Interviewer: The target is a thioredoxin family protein from Actinotalea fermentans: MGSDGRVVLYVRAGCHLCATGREVVAGVTEELGVPFNEVDIDVSPSTRSLFGELVPAVTVDGVLVDHWRIDPMRLRRALAGSA

The starting antibody Fv, numbered sequentially along its heavy (H:) and light (L:) chains, is: VH: QVQLQESGPGLVAPSQSLSITCTVSGFSLLKYRINWVRQPPGKGLEWLGMIEPFGNTEYNSALKSRLSISKDNSKSQVFLKMNSLHTDDTARYYCARETRTGTFYWGQGTTVTVSS VL: DIVLTQSPASLSASVGETVTITCRASGNIGNYLAWYQQKQGKSPQLLVYYASNLADGVPSRFSGSGSGTQYSLKINSLQPDDFGSYYCQHTSSLYTFGGGTKLEIK

Predicted structure:
């Protein structure tokens, strides 16, 4: 492994969907017993450029799984399939 | 103004491949997921697959072995390819931009007839 | 995989009547359900999202309701422009559609 950041939630200050997205990601990762990292996209110009209109966004192993309205079933499938 | 326009071959022989181009304007493929849906004549809507802003794809499991979706962000184009065509693949093919609510904003669609 | 079963498959009604179309999901879909109207030869147009929210520009005589596995689209006081086909869609996961309901003038 070497990385606790298998699941990364990208967020931004002032993002009204981000609280709901965080709840979904936290719930699924807790259910599956895995951690997630949260990244504020505005701390890096490259991350801001990639995710600026996509927050909240969730990646698993660098692959974008969902964004804006994050579907718990999609996240579960990504974690189960990529084990 | 958001627009999606599908362009396809019209008529294709069985066993050949289908290629359809979706040309978009008014939004960036780097920000929006694009879905493909088809509708056989007189029948309902069938989701085919989608491509994410970063290029990863998902497909309808029943059709996955025959489908490929790709895009060229610089040309604002999304491509659908379907191999090993059957007459049952005759349909109107749509591309759609996925909205923030998971609903679709649809193109006009293009009709593809698979016939000898 | 979620299967959506729409009923009825077709429906005849007169202008001014009220009709209800139903969509039953094979499992709980958590209000991730949309309704579309499709007129002959045209692409689908969004009517309702999140089960009950009217899309912009949709007349208030349309309404969506339901939760869990049971959802409905109600059209009050049918107008001539309302005749066509209606589809429900699971707006999550693999975007399953219902089989459609054709609404025809009596």
């Amino acid at each position: 492994m070497g990385s606790d950041g298998r699941v990364v939630l990208y967020v931004r200050a002032g993002c009204h969907l981000c609280a709901t997205g965080r709840e979904v990601v936290a719930g699924v990762t807790e259910e599956l017993g895995v951690p997630f990292n949260e990244v504020d996209i505005d701390v890096s110009p490259s991350t801001r450029s990639l995710f600026g209109e996509l927050v909240p966004a969730v990646t698993v192993d660098g692959v974008l799984v969902d964004h804006w309205r994050i579907d718990p079933m999609r996240l579960r499938r990504a974690l189960a399939g990529s084990a | 103004q958001v627009q999606l326009q599908e362009s396809g071959p019209g008529l294709v022989a069985p066993s050949q491949s289908l290629s359809i181009t979706c040309t978009v304007s008014g939004f960036s493929l780097l920000k929006y997921r694009i879905n493909w849906v088809r509708q056989p004549p007189g029948k309902g809507l069938e989701w085919l697959g989608m491509i994410e802003p970063f290029g990863n794809t998902e497909y309808n499991s029943a059709l996955k072995s025959r489908l490929s979706i790709s895009k060229d962000n610089s040309k604002s184009q999304v491509f659908l390819k379907m191999n090993s065509l059957h007459t049952d693949d005759t349909a109107r093919y749509y591309c759609a931009r996925e909205t923030r609510t998971g609903t679709f904003y649809w193109g006009q669609g293009t009709t593809v007839t698979v016939s000898s | 995989d979620i299967v959506l079963t729409q009923s009825p498959a077709s429906l005849s009604a007169s202008v001014g009547e009220t009709v209800t179309i139903t969509c039953r999901a094979s499992g709980n879909i958590g209000n991730y359900l949309a309704w579309y109207q499709q007129k002959q030869g045209k692409s689908p147009q969004l009517l309702v999202y999140y089960a009950s929210n009217l899309a912009d520009g949709v007349p208030s005589r349309f309404s969506g309701s339901g939760s869990g596995t049971q959802y409905s689209l109600k059209i009050n006081s049918l107008q001539p422009d309302d005749f066509g086909s209606y589809y429900c869609q699971h707006t999550s996961s693999l975007y399953t559609f219902g089989g459609g309901t054709k609404l025809e003038i009596k």

All structures and binding effects here are computed, not measured.

The first mutant changes H: lysine 31 to asparagine, H: arginine 33 to lysine, H: asparagine 56 to leucine and L: tyrosine 32 to glutamine. Do these strengthen predicted binding?

Designer: H:Lys31 lies against the target's Glu53, and H:Arg33 pairs with Asp66 beside His67. H:Asn56 touches Val63 and hydrogen-bonds to Leu64's backbone, while L:Tyr32 meets Arg69. Yes, predicted binding strengthens, so this becomes the template. The backbone bond goes, but the other contacts survive and H:Arg100 gains a salt bridge to Glu53. That may help, as may leucine's nonpolar fit with Val63.

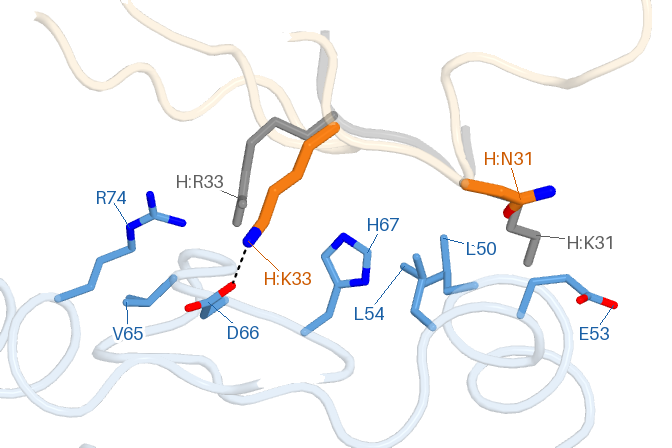
H: lysine 31 to asparagine and H: arginine 33 to lysine, old side chains gray and new orange, with target Glu53, Asp66 and His67 in blue. Throughout, dashed lines are the polar contacts of just the one model drawn; the text counts only contacts that most of the models share.

Interviewer: Rank this against the template: H: leucine 56 to isoleucine, H: arginine 100 to lysine, L: glutamine 32 to aspartate and L: threonine 91 to tryptophan.

Designer: H:Leu56 touches target Val63, H:Arg100 touches Glu53 and Trp68, and both light-chain residues meet Arg69, L:Thr91 through its backbone. The template is predicted to bind far more strongly. The mutant has no reliable placement, so crowding by tryptophan is only a guess.

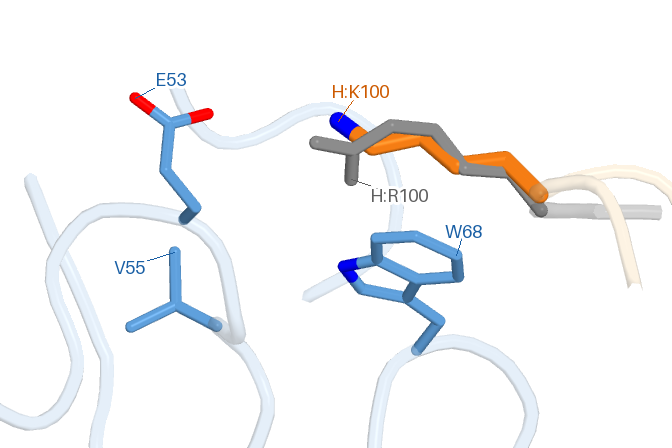
H: arginine 100 to lysine, with target Glu53 and Trp68.

Interviewer: Would H: leucine 56 to threonine, H: arginine 100 to tyrosine and L: leucine 94 to glutamine be a step backward?

Designer: The heavy-chain residues hold target Val63, Glu53 and Trp68; L:Leu94 has no lasting contact. Yes, predicted binding worsens sharply. Tyrosine reaches Leu17 and Trp68 but cannot form the salt bridge, and threonine only grazes Val63 and Leu64. Both losses plausibly contribute.

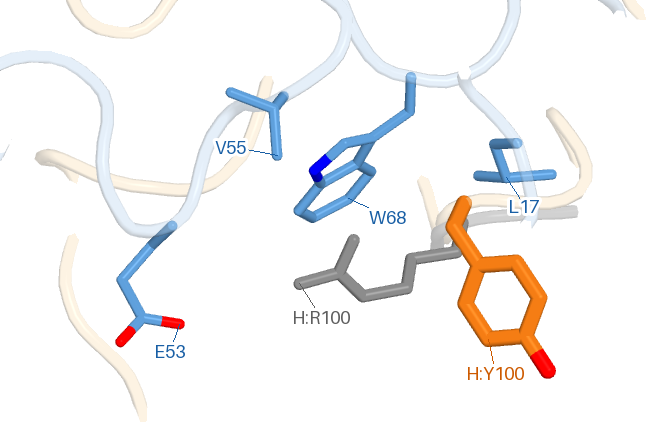
H: arginine 100 to tyrosine, with target Leu17, Glu53 and Trp68.

Interviewer: Which way does computed binding move with H: asparagine 31 to phenylalanine, H: lysine 33 to phenylalanine, H: glutamate 52 to leucine and H: threonine 99 to asparagine?

Designer: H:Asn31 meets target Glu53, H:Lys33 pairs with Asp66, H:Glu52 pairs with Arg74, and H:Thr99 brushes Trp68. Steeply downward in the prediction, with no dependable complex. Nonpolar side chains probably suit this charged patch poorly.

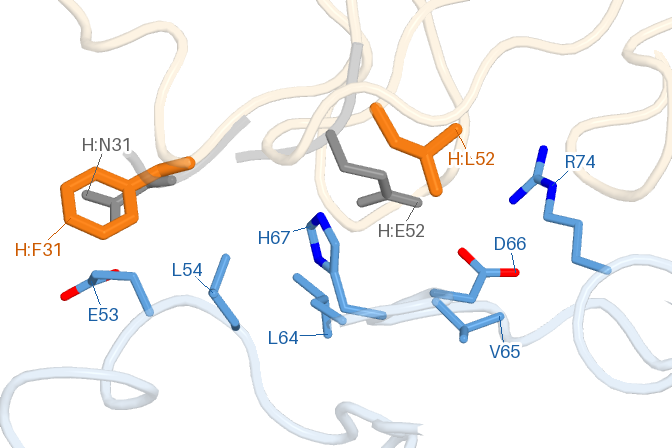
H: glutamate 52 to leucine and H: asparagine 31 to phenylalanine, with target Glu53, Asp66 and Arg74.

Interviewer: Is the binder expected to stick better with H: glycine 102 to alanine, L: glutamine 32 to tyrosine and L: serine 93 to asparagine?

Designer: H:Gly102 grazes target Arg69, L:Gln32 rests against it, and L:Ser93 bonds to Asp71 through backbone and side chain. No, modelled binding is worse. Asparagine keeps the backbone bond and reaches Arg77, but neither alanine nor tyrosine holds Arg69, which may be the cost.

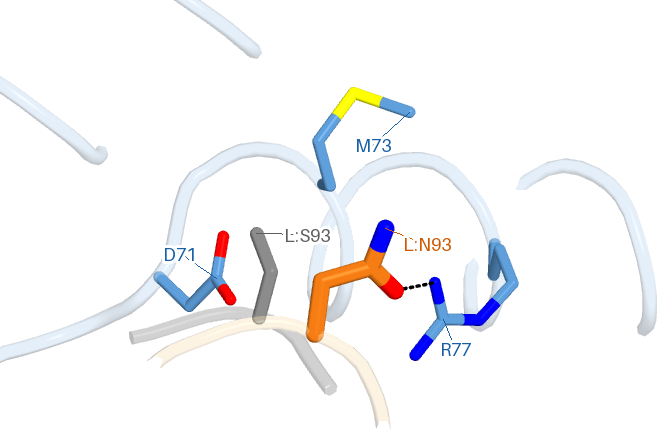
L: serine 93 to asparagine, with target Asp71 and Arg77.

Interviewer: Estimate the effect of H: tyrosine 32 to methionine and H: lysine 33 to threonine.

Designer: These CDR-H1 residues cover target Trp68 and His67, with the lysine bridging to Asp66. The changes are predicted to impair binding severely, and no convincing arrangement emerges. Threonine is short and uncharged, so it cannot replace that bridge, and methionine offers Trp68 no ring. Either could matter.

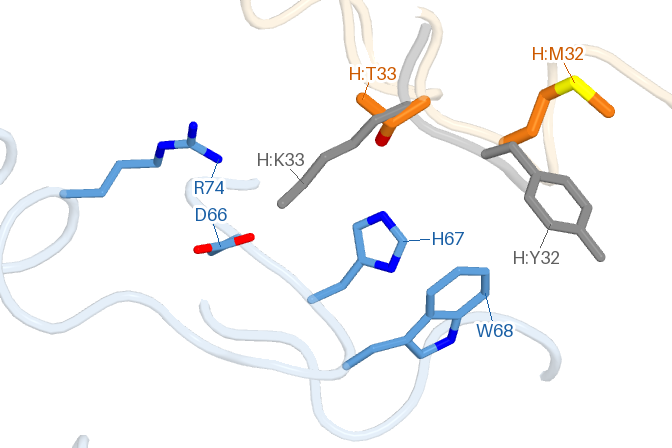
H: lysine 33 to threonine and H: tyrosine 32 to methionine, laid onto the template's pose, with target Asp66, His67 and Trp68.

Interviewer: Do H: arginine 100 to aspartate and L: glutamine 32 to glutamate strengthen the modelled hold?

Designer: The arginine pairs with target Glu53 and leans on Trp68; the glutamine lies against Arg69. No, predicted binding weakens. Glutamate gains a salt bridge to Arg69, while aspartate keeps Trp68 but loses Glu53. Putting a negative charge near that acidic residue may outweigh the gain.

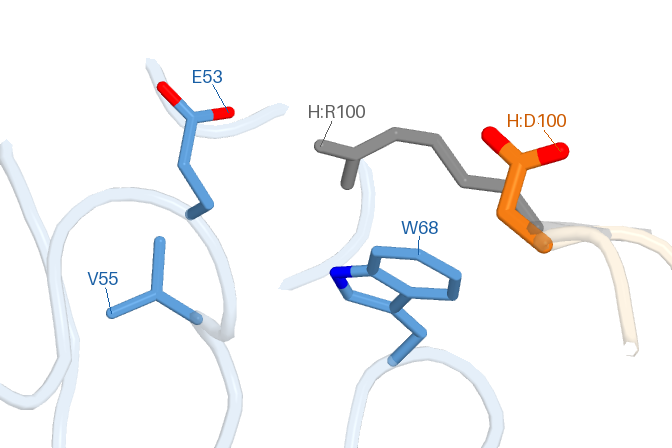
H: arginine 100 to aspartate, with target Glu53 and Trp68.

Interviewer: Which is predicted to bind more strongly, the template or a mutant with H: asparagine 31 to threonine and H: leucine 56 to valine?

Designer: The old residues touch target Glu53 and Val63, respectively. The template appears stronger in the prediction. Threonine meets Trp68 and makes a backbone bond to His67, but leaves Glu53, as does H:Arg100's salt bridge. Valine only skims Val63, perhaps because it is too short.

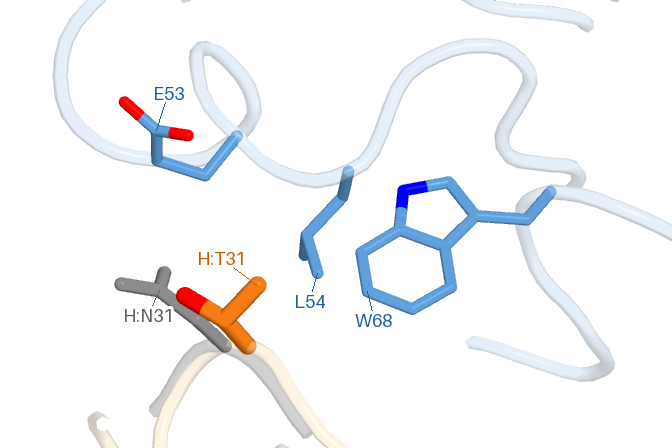
H: asparagine 31 to threonine, with target Glu53 and Trp68.

Interviewer: Would H: tyrosine 32 to aspartate, H: proline 53 to leucine, H: arginine 100 to tyrosine and L: tyrosine 95 to glycine set the binder back?

Designer: H:Tyr32 and H:Arg100 contact target Trp68, the arginine also bridging to Glu53. H:Pro53 nestles against Leu54, Leu64 and His67, and L:Tyr95 has no stable partner. Yes, predicted binding worsens greatly, leaving the docking uncertain. Losing a ring beside Trp68 or proline's rigidity could each hurt.

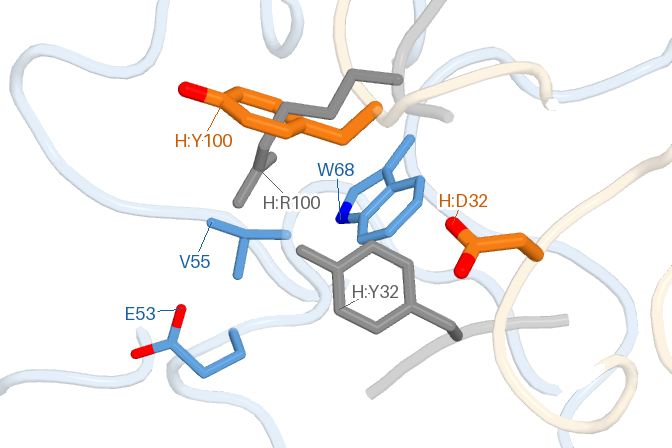
H: arginine 100 to tyrosine and H: tyrosine 32 to aspartate, with target Glu53 and Trp68.

Interviewer: Give the direction for H: tyrosine 32 to phenylalanine, H: glutamate 98 to arginine, H: threonine 101 to tyrosine and L: tyrosine 95 to phenylalanine.

Designer: H:Tyr32 rests on target Trp68, H:Glu98 brushes it, H:Thr101's backbone bonds to Arg69, and L:Tyr95 makes no regular contact. Predicted binding falls a long way. There is no trustworthy structure to explain why, though the charge reversal and added bulk in CDR-H3 are candidates.

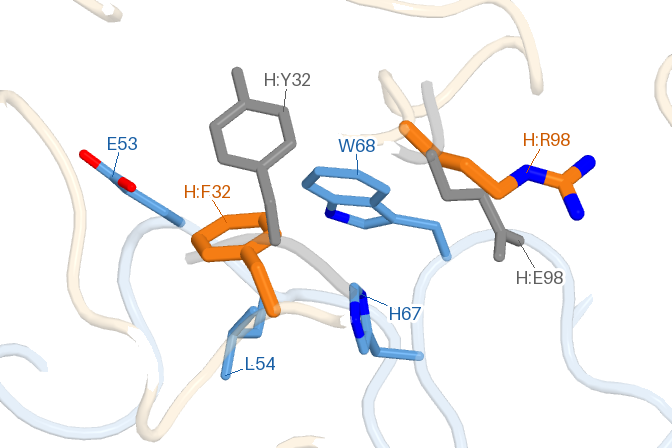
H: tyrosine 32 to phenylalanine and H: glutamate 98 to arginine, with target His67 and Trp68.

Interviewer: Is computed binding better with H: leucine 30 to glutamine, H: leucine 56 to threonine, H: glutamate 58 to aspartate and H: arginine 100 to serine?

Designer: In order, they graze target Leu54, touch Val63, pair with Arg77, and hold Glu53 and Trp68. No, it is predicted to be much worse. Threonine bonds to Leu64's backbone and aspartate bridges to Arg74 and Arg77, yet serine loses Glu53 and H:Glu52 loses Arg74. The new polar contacts apparently cannot make up for those and the lost Val63 packing.

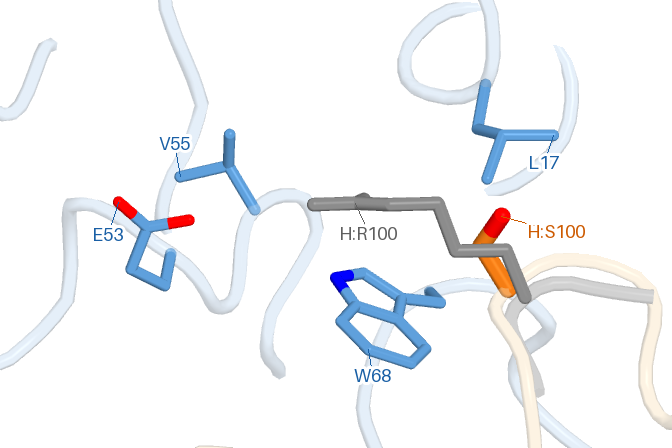
H: arginine 100 to serine, with target Glu53 and Trp68.

Interviewer: What is your estimate for H: phenylalanine 54 to valine and L: serine 93 to glycine?

Designer: H:Phe54 sits among target Leu50, Phe51, Leu54 and Leu64, and L:Ser93 bonds to Asp71. The pair is expected to impair binding badly, and the model finds no settled position. Valine is probably too small to cover that hydrophobic patch, though this mutant alone cannot separate the changes.

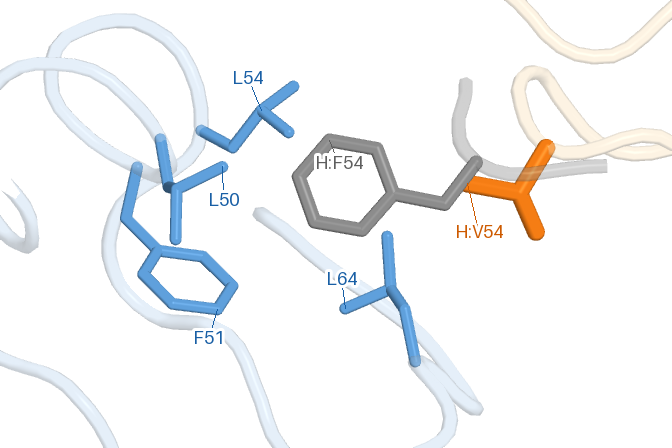
H: phenylalanine 54 to valine, with target Leu50, Phe51, Leu54 and Leu64.

Interviewer: Do H: asparagine 31 to aspartate, H: proline 53 to lysine and L: threonine 91 to serine strengthen modelled binding?

Designer: H:Asn31 adjoins target Glu53, H:Pro53 fits against Leu54, Leu64 and His67, and L:Thr91's backbone bonds to Arg69. No, predicted binding is far weaker, with no credible docking. Aspartate may repel Glu53, and lysine would bring charge against the leucines.

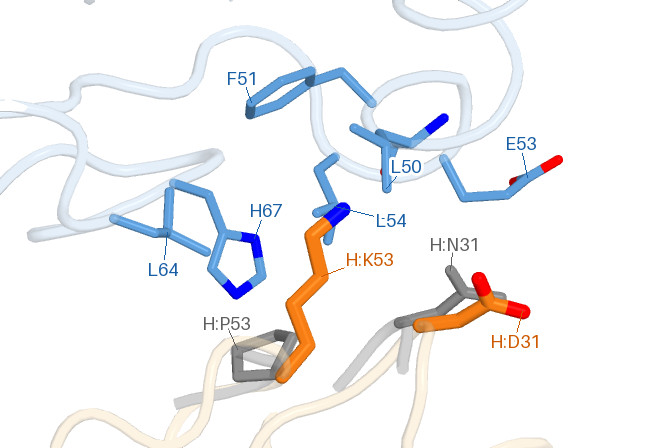
H: proline 53 to lysine and H: asparagine 31 to aspartate, laid onto the template's pose, with target Glu53, Leu54 and Leu64.

Interviewer: Rank H: threonine 103 to alanine plus L: serine 93 to glycine against the template.

Designer: H:Thr103 has no consistent contact, while L:Ser93 bonds to target Asp71. The mutant is predicted to be stronger and becomes the template. Alanine also stays clear of the target. Glycine keeps the backbone bond, L:Gln32 now bonds to Asp71, and L:Leu94 meets Arg77, perhaps because the loop can settle differently. Glycine's acceptability here points to H:Val54 as the earlier problem.

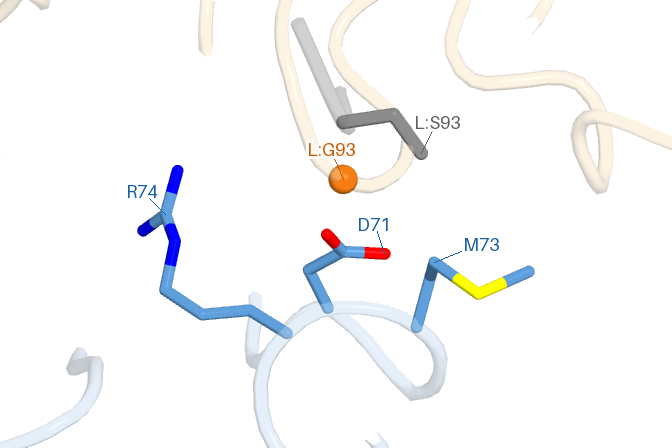
L: serine 93 to glycine, with target Asp71 and Arg74.

Interviewer: Would H: asparagine 31 to histidine, H: tyrosine 32 to histidine and H: glutamate 52 to glutamine be a step backward?

Designer: H:Asn31 touches target Glu53 and bonds to His67 through its backbone; H:Tyr32 meets Trp68. H:Glu52 pairs with Arg74 but sits near Asp66's like charge. No, it is a predicted step forward, and the changes are kept. Both histidines contact Trp68, H:His31 retains the earlier contacts, and glutamine bonds to Val65's backbone. H:Phe54 loses Leu50 and H:Met50 loses Arg74, while L:Gly93's backbone gains Arg74. Relieving repulsion with Asp66 may repay the lost salt bridge, though no change is tested alone.

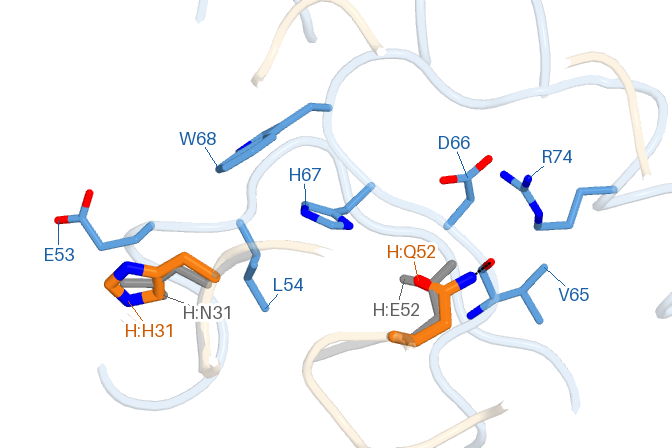
H: asparagine 31 to histidine and H: glutamate 52 to glutamine, with target Glu53, Val65, Asp66, Trp68 and Arg74.

Interviewer: Which design is best overall?

Designer: That last mutant, which has a confidently modelled interface and is predicted to bind far better than the start: VH: QVQLQESGPGLVAPSQSLSITCTVSGFSLLHHKINWVRQPPGKGLEWLGMIQPFGLTEYNSALKSRLSISKDNSKSQVFLKMNSLHTDDTARYYCARETRTGAFYWGQGTTVTVSS VL: DIVLTQSPASLSASVGETVTITCRASGNIGNQLAWYQQKQGKSPQLLVYYASNLADGVPSRFSGSGSGTQYSLKINSLQPDDFGSYYCQHTSGLYTFGGGTKLEIK

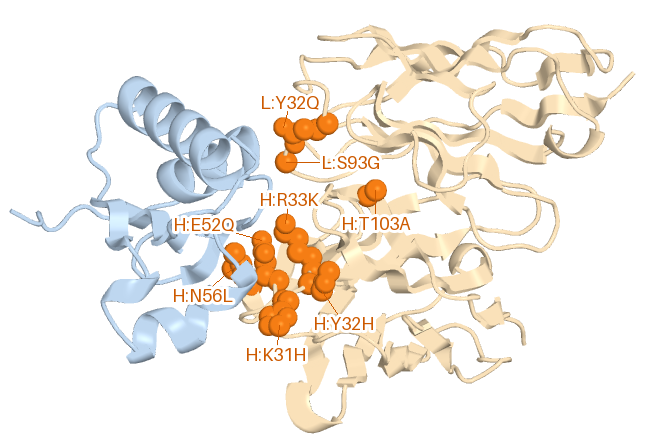
The final complex, target pale blue and binder pale orange, with side chains that differ from the start as orange spheres.

Interviewer: What does this target want from a binder?

Designer: The predictions favor a nonpolar CDR-H2 surface: H:Pro53 and aromatic H:Phe54 against the target's Phe51, Leu54 and Leu64 patch, and H:Leu56 reaching Val63. They favor positive H:Lys33 at Asp66, with neutral, hydrogen-bonding H:Gln52 nearby. Trp68 suits the rings of H:His31 and H:His32 alongside H:Arg100, although the final model lacks that arginine's bridge to Glu53. Acidic H:Glu58 and the hydroxyl of L:Tyr95 engage Arg74, L:Gln32 and the backbone of small L:Gly93 bond to Asp71, and L:Leu94 meets Arg77.

The predictions disfavor acids near Glu53, shrinking H:Phe54 or H:Leu56, removing H:Lys33's charge, and replacing H:Pro53 or H:Arg100. Since the changes all come in groups, these preferences remain inferences.